Designing a minibinder for a Brucella LprI-like domain

How does a small protein grip a helical surface where acids and bases lie among aromatic and aliphatic side chains? Covering the greasy groups is favorable, but any charge stripped of water needs a new partner. That is the problem posed by our target, the lysozyme inhibitor LprI-like N-terminal domain-containing protein of Brucella intermedia.

Target sequence: MLKYIAIALTAMFFSGSASASSECDNAQDQATMNKCAGQGFQKADKKLNSLYQQLERRLAGNDAKKLLTISQRAWIKFRDAECEFSSSGTEGGTVQPMVYAMCRERLTADRSKQLSEHLKCEEGDLSCPQLSSD

Starting minibinder, 94 residues: NIDLRLVIALFRELIEETKEKMKRFGFSEDTGAFDTAAEYLEDNADELQEALDNGTLTDVISMRLQDAGYNSMSIRFKIVDALDEAEEEIEEAQ

Predicted complex (target, then binder):
Amino acid sequence: MLKYIAIALTAMFFSGSASASSECDNAQDQATMNKCAGQGFQKADKKLNSLYQQLERRLAGNDAKKLLTISQRAWIKFRDAECEFSSSGTEGGTVQPMVYAMCRERLTADRSKQLSEHLKCEEGDLSCPQLSSD
Amino acid sequence: NIDLRLVIALFRELIEETKEKMKRFGFSEDTGAFDTAAEYLEDNADELQEALDNGTLTDVISMRLQDAGYNSMSIRFKIVDALDEAEEEIEEAQ
Repeated sequence: MLKYIAIALTAMFFSGSASASSECDNAQDQATMNKCAGQGFQKADKKLNSLYQQLERRLAGNDAKKLLTISQRAWIKFRDAECEFSSSGTEGGTVQPMVYAMCRERLTADRSKQLSEHLKCEEGDLSCPQLSSD
Repeated sequence: NIDLRLVIALFRELIEETKEKMKRFGFSEDTGAFDTAAEYLEDNADELQEALDNGTLTDVISMRLQDAGYNSMSIRFKIVDALDEAEEEIEEAQ
């Protein structure tokens, strides 16, 4: 009797602690996993949007800003088409939204790294876009 | 010159195709931006004809979406791409 009471209390506290931010850590059904994968992409997308805005503000000229926009529009088309292709093996299955969102999150994180490298460009680096000195 | 009302009609078709694909792949993104863009174009078509004629329409729409709180490039750029595609198709048909 004492053993069951201790287990029940421990499990209840763990479940309470774990569930505060962990609906997605403990997801057990496909609909919840799909939703959580979508949230992971949304988080990566917000980070990318922030880095893009920082880079756009720091670019020295309007021509470079236009080239950044052209590059980003083309990259978004590529990301989504690639993830449609790479998830095509799950088409019609309930897992496809999760696989698709995880692909988009991964590529979006990689793009954020690329934009972060442009923000680290030093003055005079000929392999980099020119940033405003101030 | 391209008639903006024809562009808007085709744009409406293109964004519905895009929304269907988003449903099919389980996009988590808010699709309200598509409707916001379409309604703004329809409600302001006469005023926006000049922006189409001088090549600034996609900039105007992108700024309007940001002002309405749609900050995701993933959605905004899908919308301006659909608008550019509609513009190109109408231009080629003439």

Every structure and outcome here is computed, not measured. Each variant makes one or two swaps in the incumbent, the best binder so far, and is judged against it.

1. What should we expect from phenylalanine in place of Glu29 and glutamate in place of Asp81? Result: much weaker predicted binding. In the incumbent, Glu29 forms a salt bridge with target Arg104 while lying near the like-charged target Asp45, and Asp81 pairs with target Arg73 and Lys77. The variant cannot be placed reliably on the target, so neither swap can be singled out.

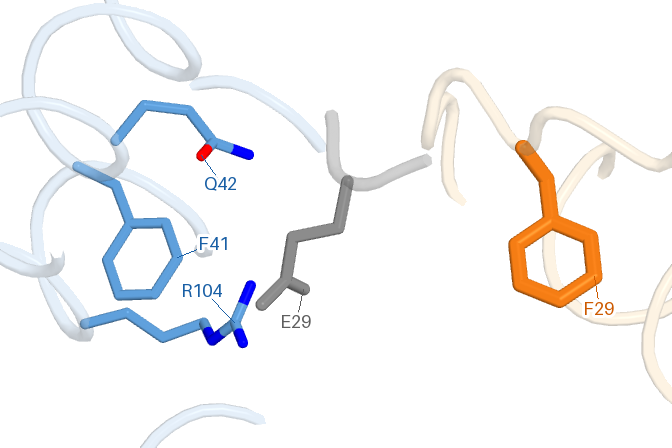
Phenylalanine in place of Glu29, overlaid on the earlier pose, with the old side chain gray, the new one orange, and target Phe41, Gln42 and Arg104 blue. Throughout, dashed lines are the polar contacts of just the one model drawn; only those that persist from model to model count as bonds in the text.

2. Is phenylalanine in place of Asp84 beneficial, detrimental or neutral? Result: strongly detrimental in the prediction. Asp84, on binder helix 4, makes a salt bridge with target Arg73. The ring rests against that arginine but cannot balance its charge, and binder Asp81 stops packing against target Lys77. Nonpolar contact seems a poor substitute for this ion pair.

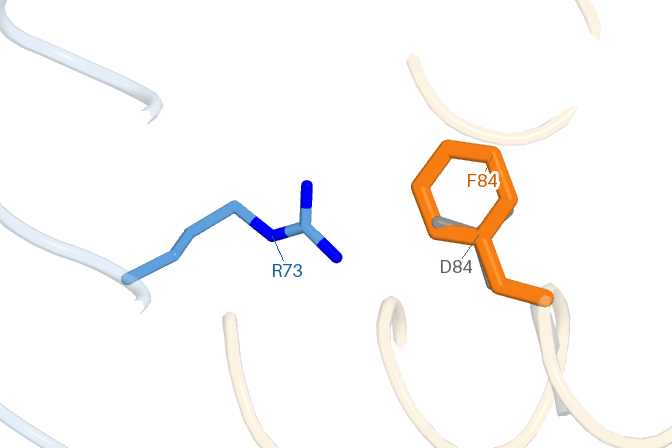
Phenylalanine in place of Asp84, with target Arg73.

3. With histidine in place of Ser74 and tryptophan in place of Asp81, is binding better or worse? Result: predicted to be far worse. Ser74, on helix 4, hydrogen-bonds to target Asp45 and Arg79, while Asp81 meets target Arg73 and Lys77. Both replacements are bulkier and may crowd the interface, but no dependable complex emerges to confirm it.

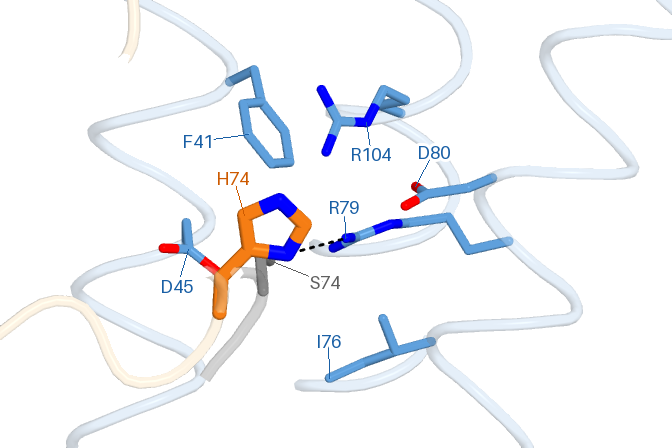
Histidine in place of Ser74, with target residues including Asp45, Arg79 and Asp80.

4. What is the expected effect of tryptophan in place of Phe25? Result: essentially none on predicted binding. From helix 1, either ring lies against target Glu84, Gln96 and Tyr100. Binder Lys21 loses its packing with target Glu84, and binder Glu29 no longer sits close to target Asp45. The larger ring finds no new partner, which may be why it adds nothing.

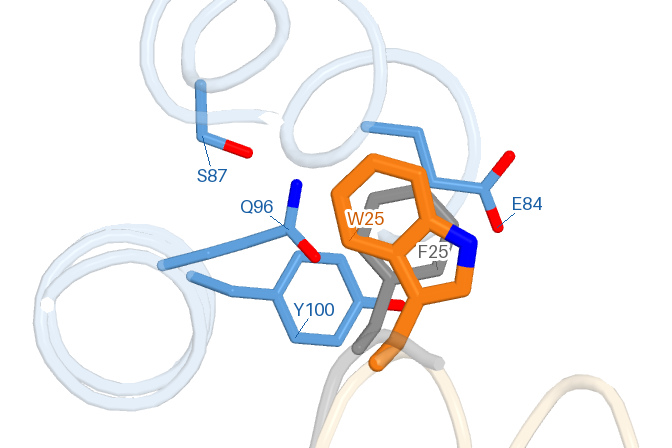
Tryptophan in place of Phe25, with target Glu84, Ser87, Gln96 and Tyr100.

5. Which label fits tyrosine in place of Arg24 together with histidine in place of Asn71? Result: neutral, as modelled. On helix 1, Arg24 bridges to target Glu91; tyrosine instead hydrogen-bonds to the target's Gly92 backbone and to Gln96, which it also leans against. Binder loop position 71 only grazes the target with either residue. The new contacts plausibly offset the lost ion pair.

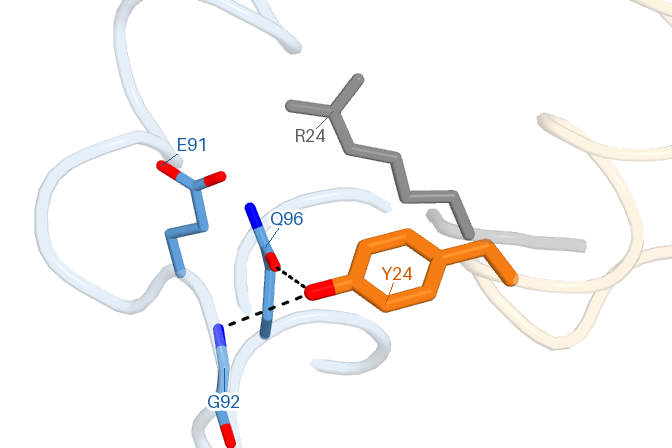
Tyrosine in place of Arg24, with target Glu91, Gly92 and Gln96.

6. Suppose we are considering tyrosine in place of Phe25 and lysine in place of Met73: does binding rise or fall? Result: predicted binding falls steeply. Tyrosine keeps the old ring's partners. Met73, on helix 4, nestles among target Leu48, Asn49, Tyr52 and Gln72, whereas lysine packs only against Tyr52, its backbone hydrogen-bonding to Asn49. Although binder Phe77 gains contact with target Tyr52, a charge in this partly greasy niche is probably costly. The paired swaps leave that unproven.

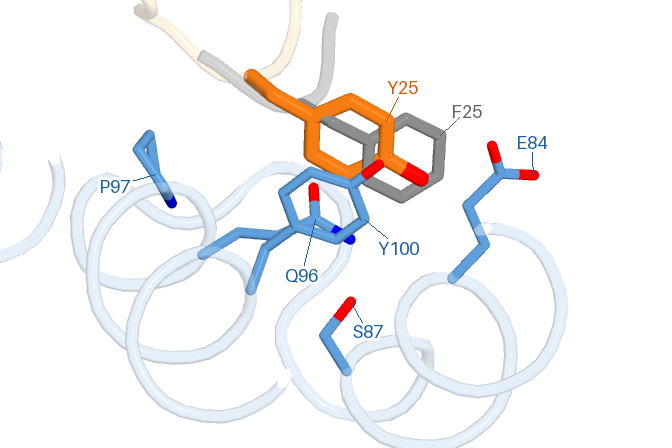
Tyrosine in place of Phe25, with target residues including Glu84, Gln96 and Tyr100.

7. How should phenylalanine in place of Met73 affect binding? Result: little change is expected. The ring keeps target Asn49 and Tyr52, gives up Leu48 and Gln72, and reaches Gln53. Its backbone hydrogen-bonds to target Asn49, and binder Phe77 picks up target Tyr52. This niche apparently accepts another large hydrophobic side chain, but the incumbent keeps methionine.

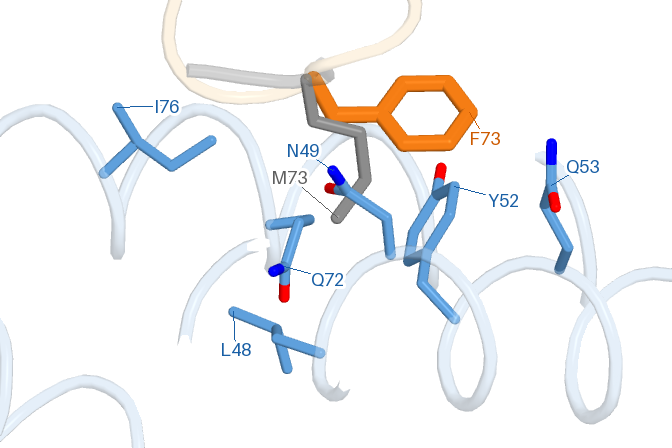
Phenylalanine in place of Met73, with target residues including Asn49, Tyr52 and Gln53.

8. Beneficial, detrimental or neutral: isoleucine in place of Phe25 with glutamine in place of Asp81? Result: predicted to be highly detrimental. Isoleucine retains target Glu84 and Tyr100 but misses Gln96. Glutamine still lies against target Lys77, yet the salt bridges to that lysine and target Arg73 vanish with no hydrogen bond to replace them. Either loss could matter.

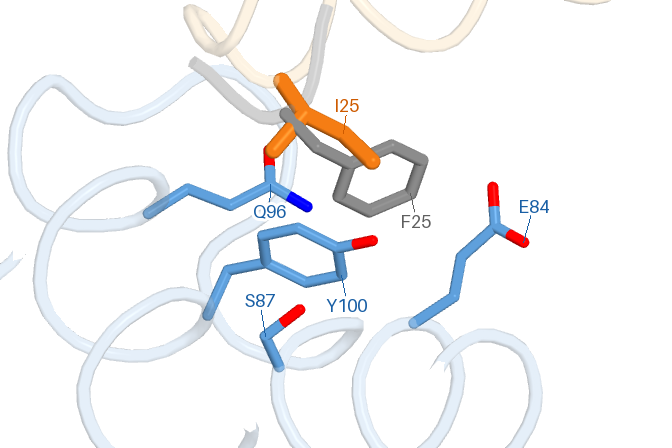
Isoleucine in place of Phe25, with target Glu84, Ser87, Gln96 and Tyr100.

9. Would a variant with glutamine in place of Met73 and tyrosine in place of Ser74 bind better or worse? Result: far worse, by prediction. The first swap puts a polar amide where methionine meets target Leu48 and Tyr52; the second puts a large ring where serine bonds to target Asp45 and Arg79. Both look chemically awkward, though the modelled arrangement is too uncertain to assign a cause.

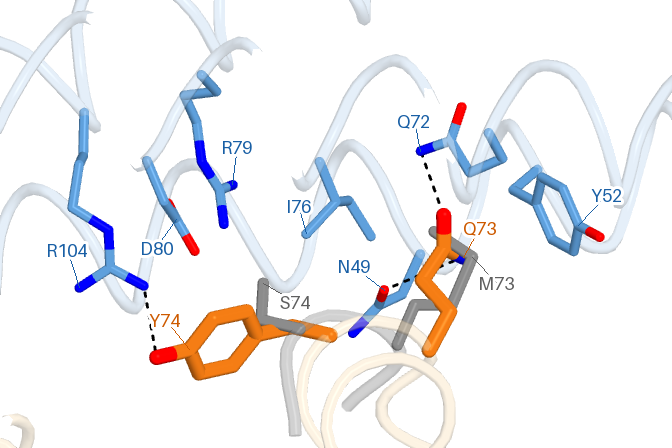
Glutamine in place of Met73 and tyrosine in place of Ser74, with target residues including Asn49, Tyr52 and Arg79.

10. What do we expect of alanine in place of Arg24 and lysine in place of Phe27? Result: about the same predicted binding. Alanine gives up the salt bridge to target Glu91. Phe27, on helix 2, rests against target Tyr100 and Arg104, while lysine finds no lasting partner. Binder Ser28 gains a backbone hydrogen bond to target Gln42, but the contacts do not really explain why the losses cost so little.

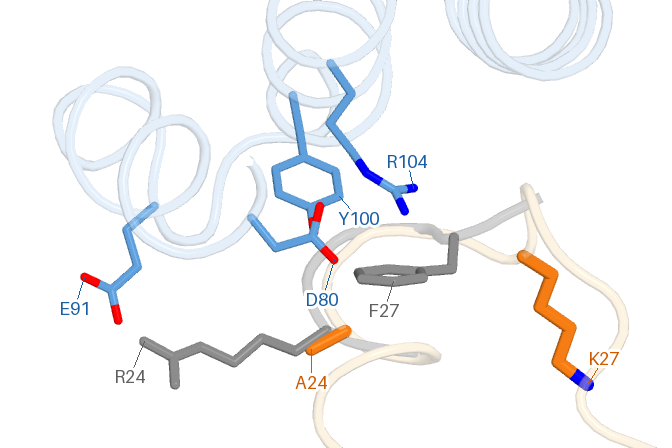
Lysine in place of Phe27 and alanine in place of Arg24, with target Asp80, Glu91, Tyr100 and Arg104.

11. How would you label leucine in place of Phe25 with glutamine in place of Glu29? Result: beneficial in the prediction, and both swaps enter the new incumbent. Leucine keeps target Gln96 and Tyr100 while releasing Glu84. Glutamine merely brushes target Gln42, shedding both the salt bridge to target Arg104 and the like-charge encounter with target Asp45. Binder Phe27 now reaches target Phe41. Relief of repulsion may contribute, but variants 4 and 5 also lose that encounter without gain, and neither swap is tested alone.

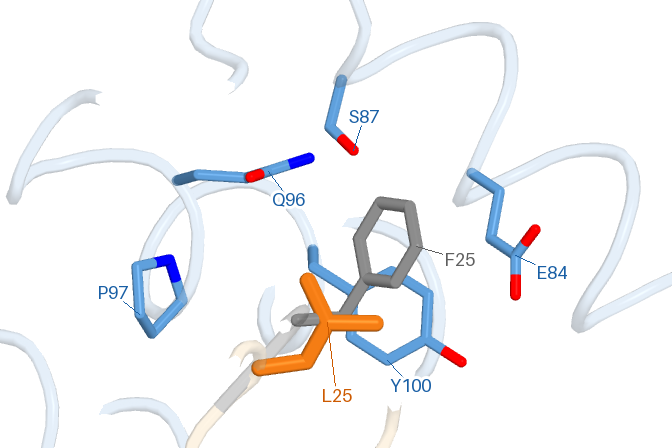
Leucine in place of Phe25, with target residues including Glu84, Gln96 and Tyr100.

12. Does binding improve or drop with glycine in place of Val80 and glutamate in place of Asp84? Result: it is predicted to drop sharply. Both original residues engage target Arg73, valine by packing and aspartate by charge. Glycine removes a side chain and may loosen helix 4, while glutamate moves the charge outward. Without a trustworthy complex, these remain guesses.

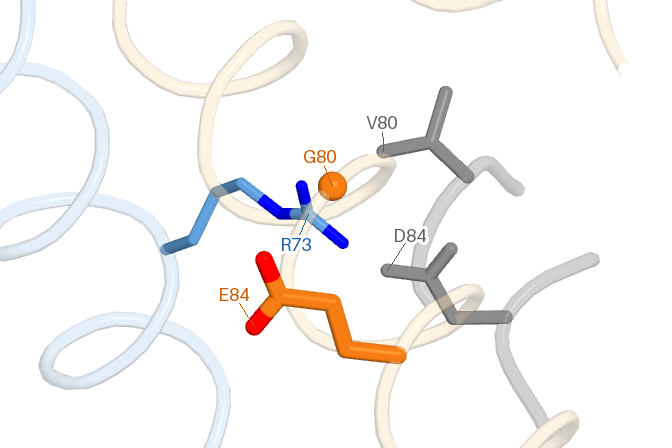
Glutamate in place of Asp84 and glycine in place of Val80, overlaid on the earlier pose, with target Arg73.

13. What effect should aspartate in place of Ser28 have? Result: no appreciable effect is expected. This helix 2 serine hydrogen-bonds to target Gln42 in the starting design, but has no persistent partner in the present incumbent. Aspartate finds none either, which probably explains the indifference, and serine stays.

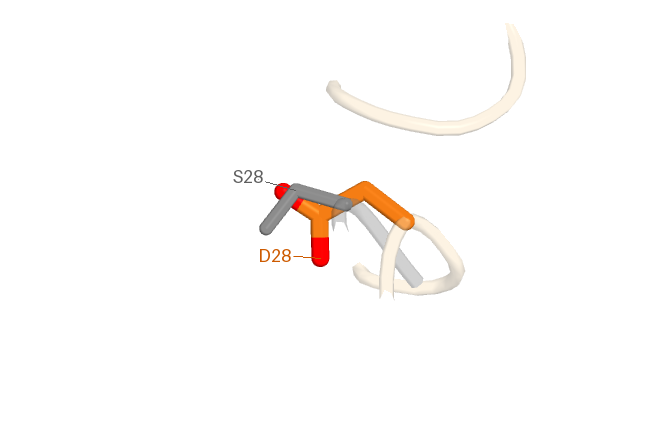
Aspartate in place of Ser28, with no target residue near enough to draw.

14. Is alanine in place of Leu25, with leucine in place of Phe77, helpful, harmful or neutral? Result: very harmful to predicted binding. Leu25 covers target Gln96 and Tyr100, and Phe77, on helix 4, lies across target Gln72, Arg73 and Ile76. Shrinking both presumably thins the packing in separate patches, but the variant settles into no reliable position, and their shares cannot be separated.

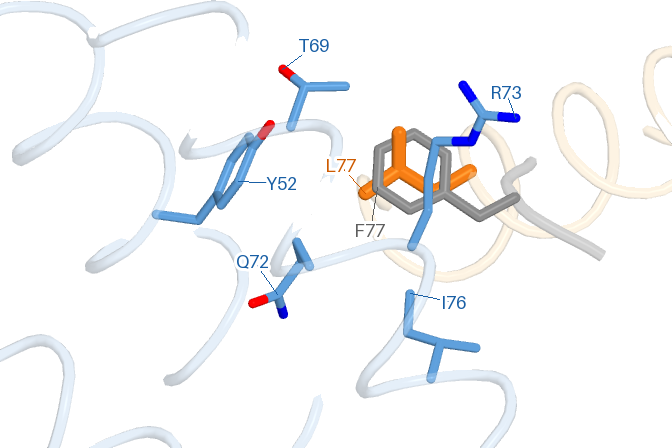
Leucine in place of Phe77, with target residues including Gln72, Arg73 and Ile76.

15. If you ordered the variant with lysine in place of Ser74, should it bind better or worse? Result: far worse, as computed. No credible complex is found, and here a single swap is responsible. Serine's small hydroxyl bonds to both target Asp45 and Arg79. A long cation might suit the aspartate, but probably lacks room and repels the arginine.

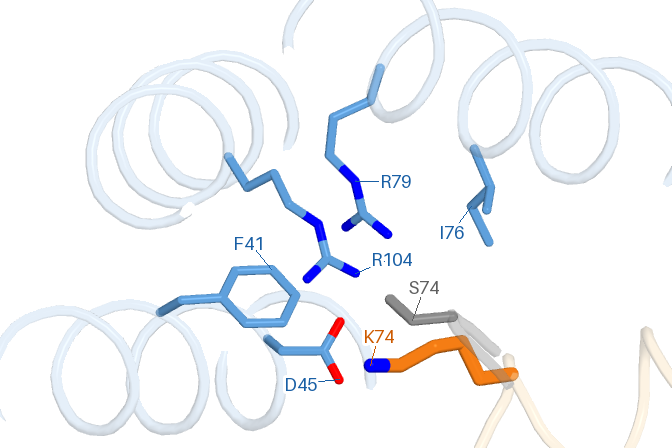
Lysine in place of Ser74, with target residues including Asp45, Ile76 and Arg79.

16. What is the expected effect of asparagine in place of Asp81? Result: stronger predicted binding, making this the new incumbent. Before the swap, Asp81 retains only its salt bridge to target Arg73. Asparagine instead hydrogen-bonds to that arginine's side chain and backbone. Binder Thr58, on helix 3, now packs against and hydrogen-bonds to the same arginine, and binder Phe27 adds target Ala101. A short amide can both donate and accept hydrogen bonds, which seems more useful here than charge.

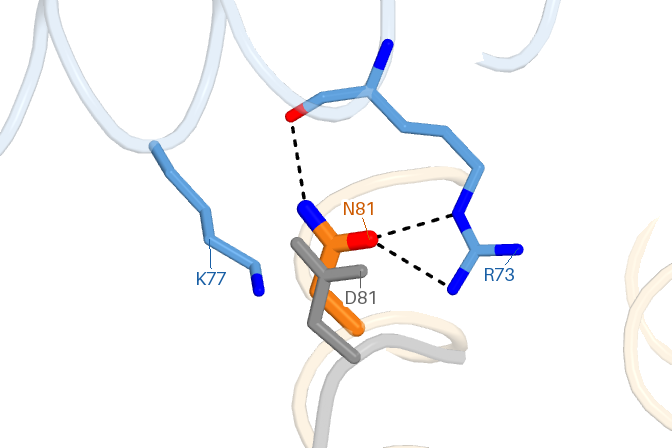
Asparagine in place of Asp81, with target Arg73 and Lys77.

The best design overall is variant 16, carrying leucine in place of Phe25, glutamine in place of Glu29 and asparagine in place of Asp81. It is predicted to bind far better than the starting design, with a confidently modelled interface.

Final sequence: NIDLRLVIALFRELIEETKEKMKRLGFSQDTGAFDTAAEYLEDNADELQEALDNGTLTDVISMRLQDAGYNSMSIRFKIVNALDEAEEEIEEAQ

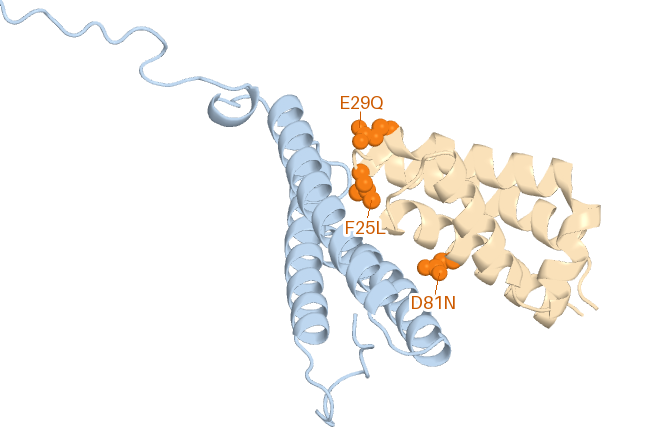
The final complex, with the target pale blue, the binder pale orange, and side chains that differ from the start as orange spheres.

So what does this target want? The predictions favor an interface carried by binder helix 4: methionine or phenylalanine at 73 against target Tyr52, a small serine at 74 for target Asp45 and Arg79, and probably a ring at 77 over target Ile76. They also favor surrounding target Arg73 with the binder's Thr58, Val80, a short amide at 81 and aspartate at 84.

At binder position 25, they favor a sizeable hydrophobic residue reaching target Gln96 and Tyr100, with leucine doing best when accompanied by neutral Gln29. Binder Lys21 and Lys78 pair with target Glu84 and Asp80, though no swap tests them, and binder positions 24, 27, 28 and 71 tolerate the changes tried. The clearest things to avoid in the binder are a long or bulky residue at 74 and phenylalanine at 84. Paired swaps also caution against polar residues at 73 and against cutting back the packing at 25, 77 and 80 too far.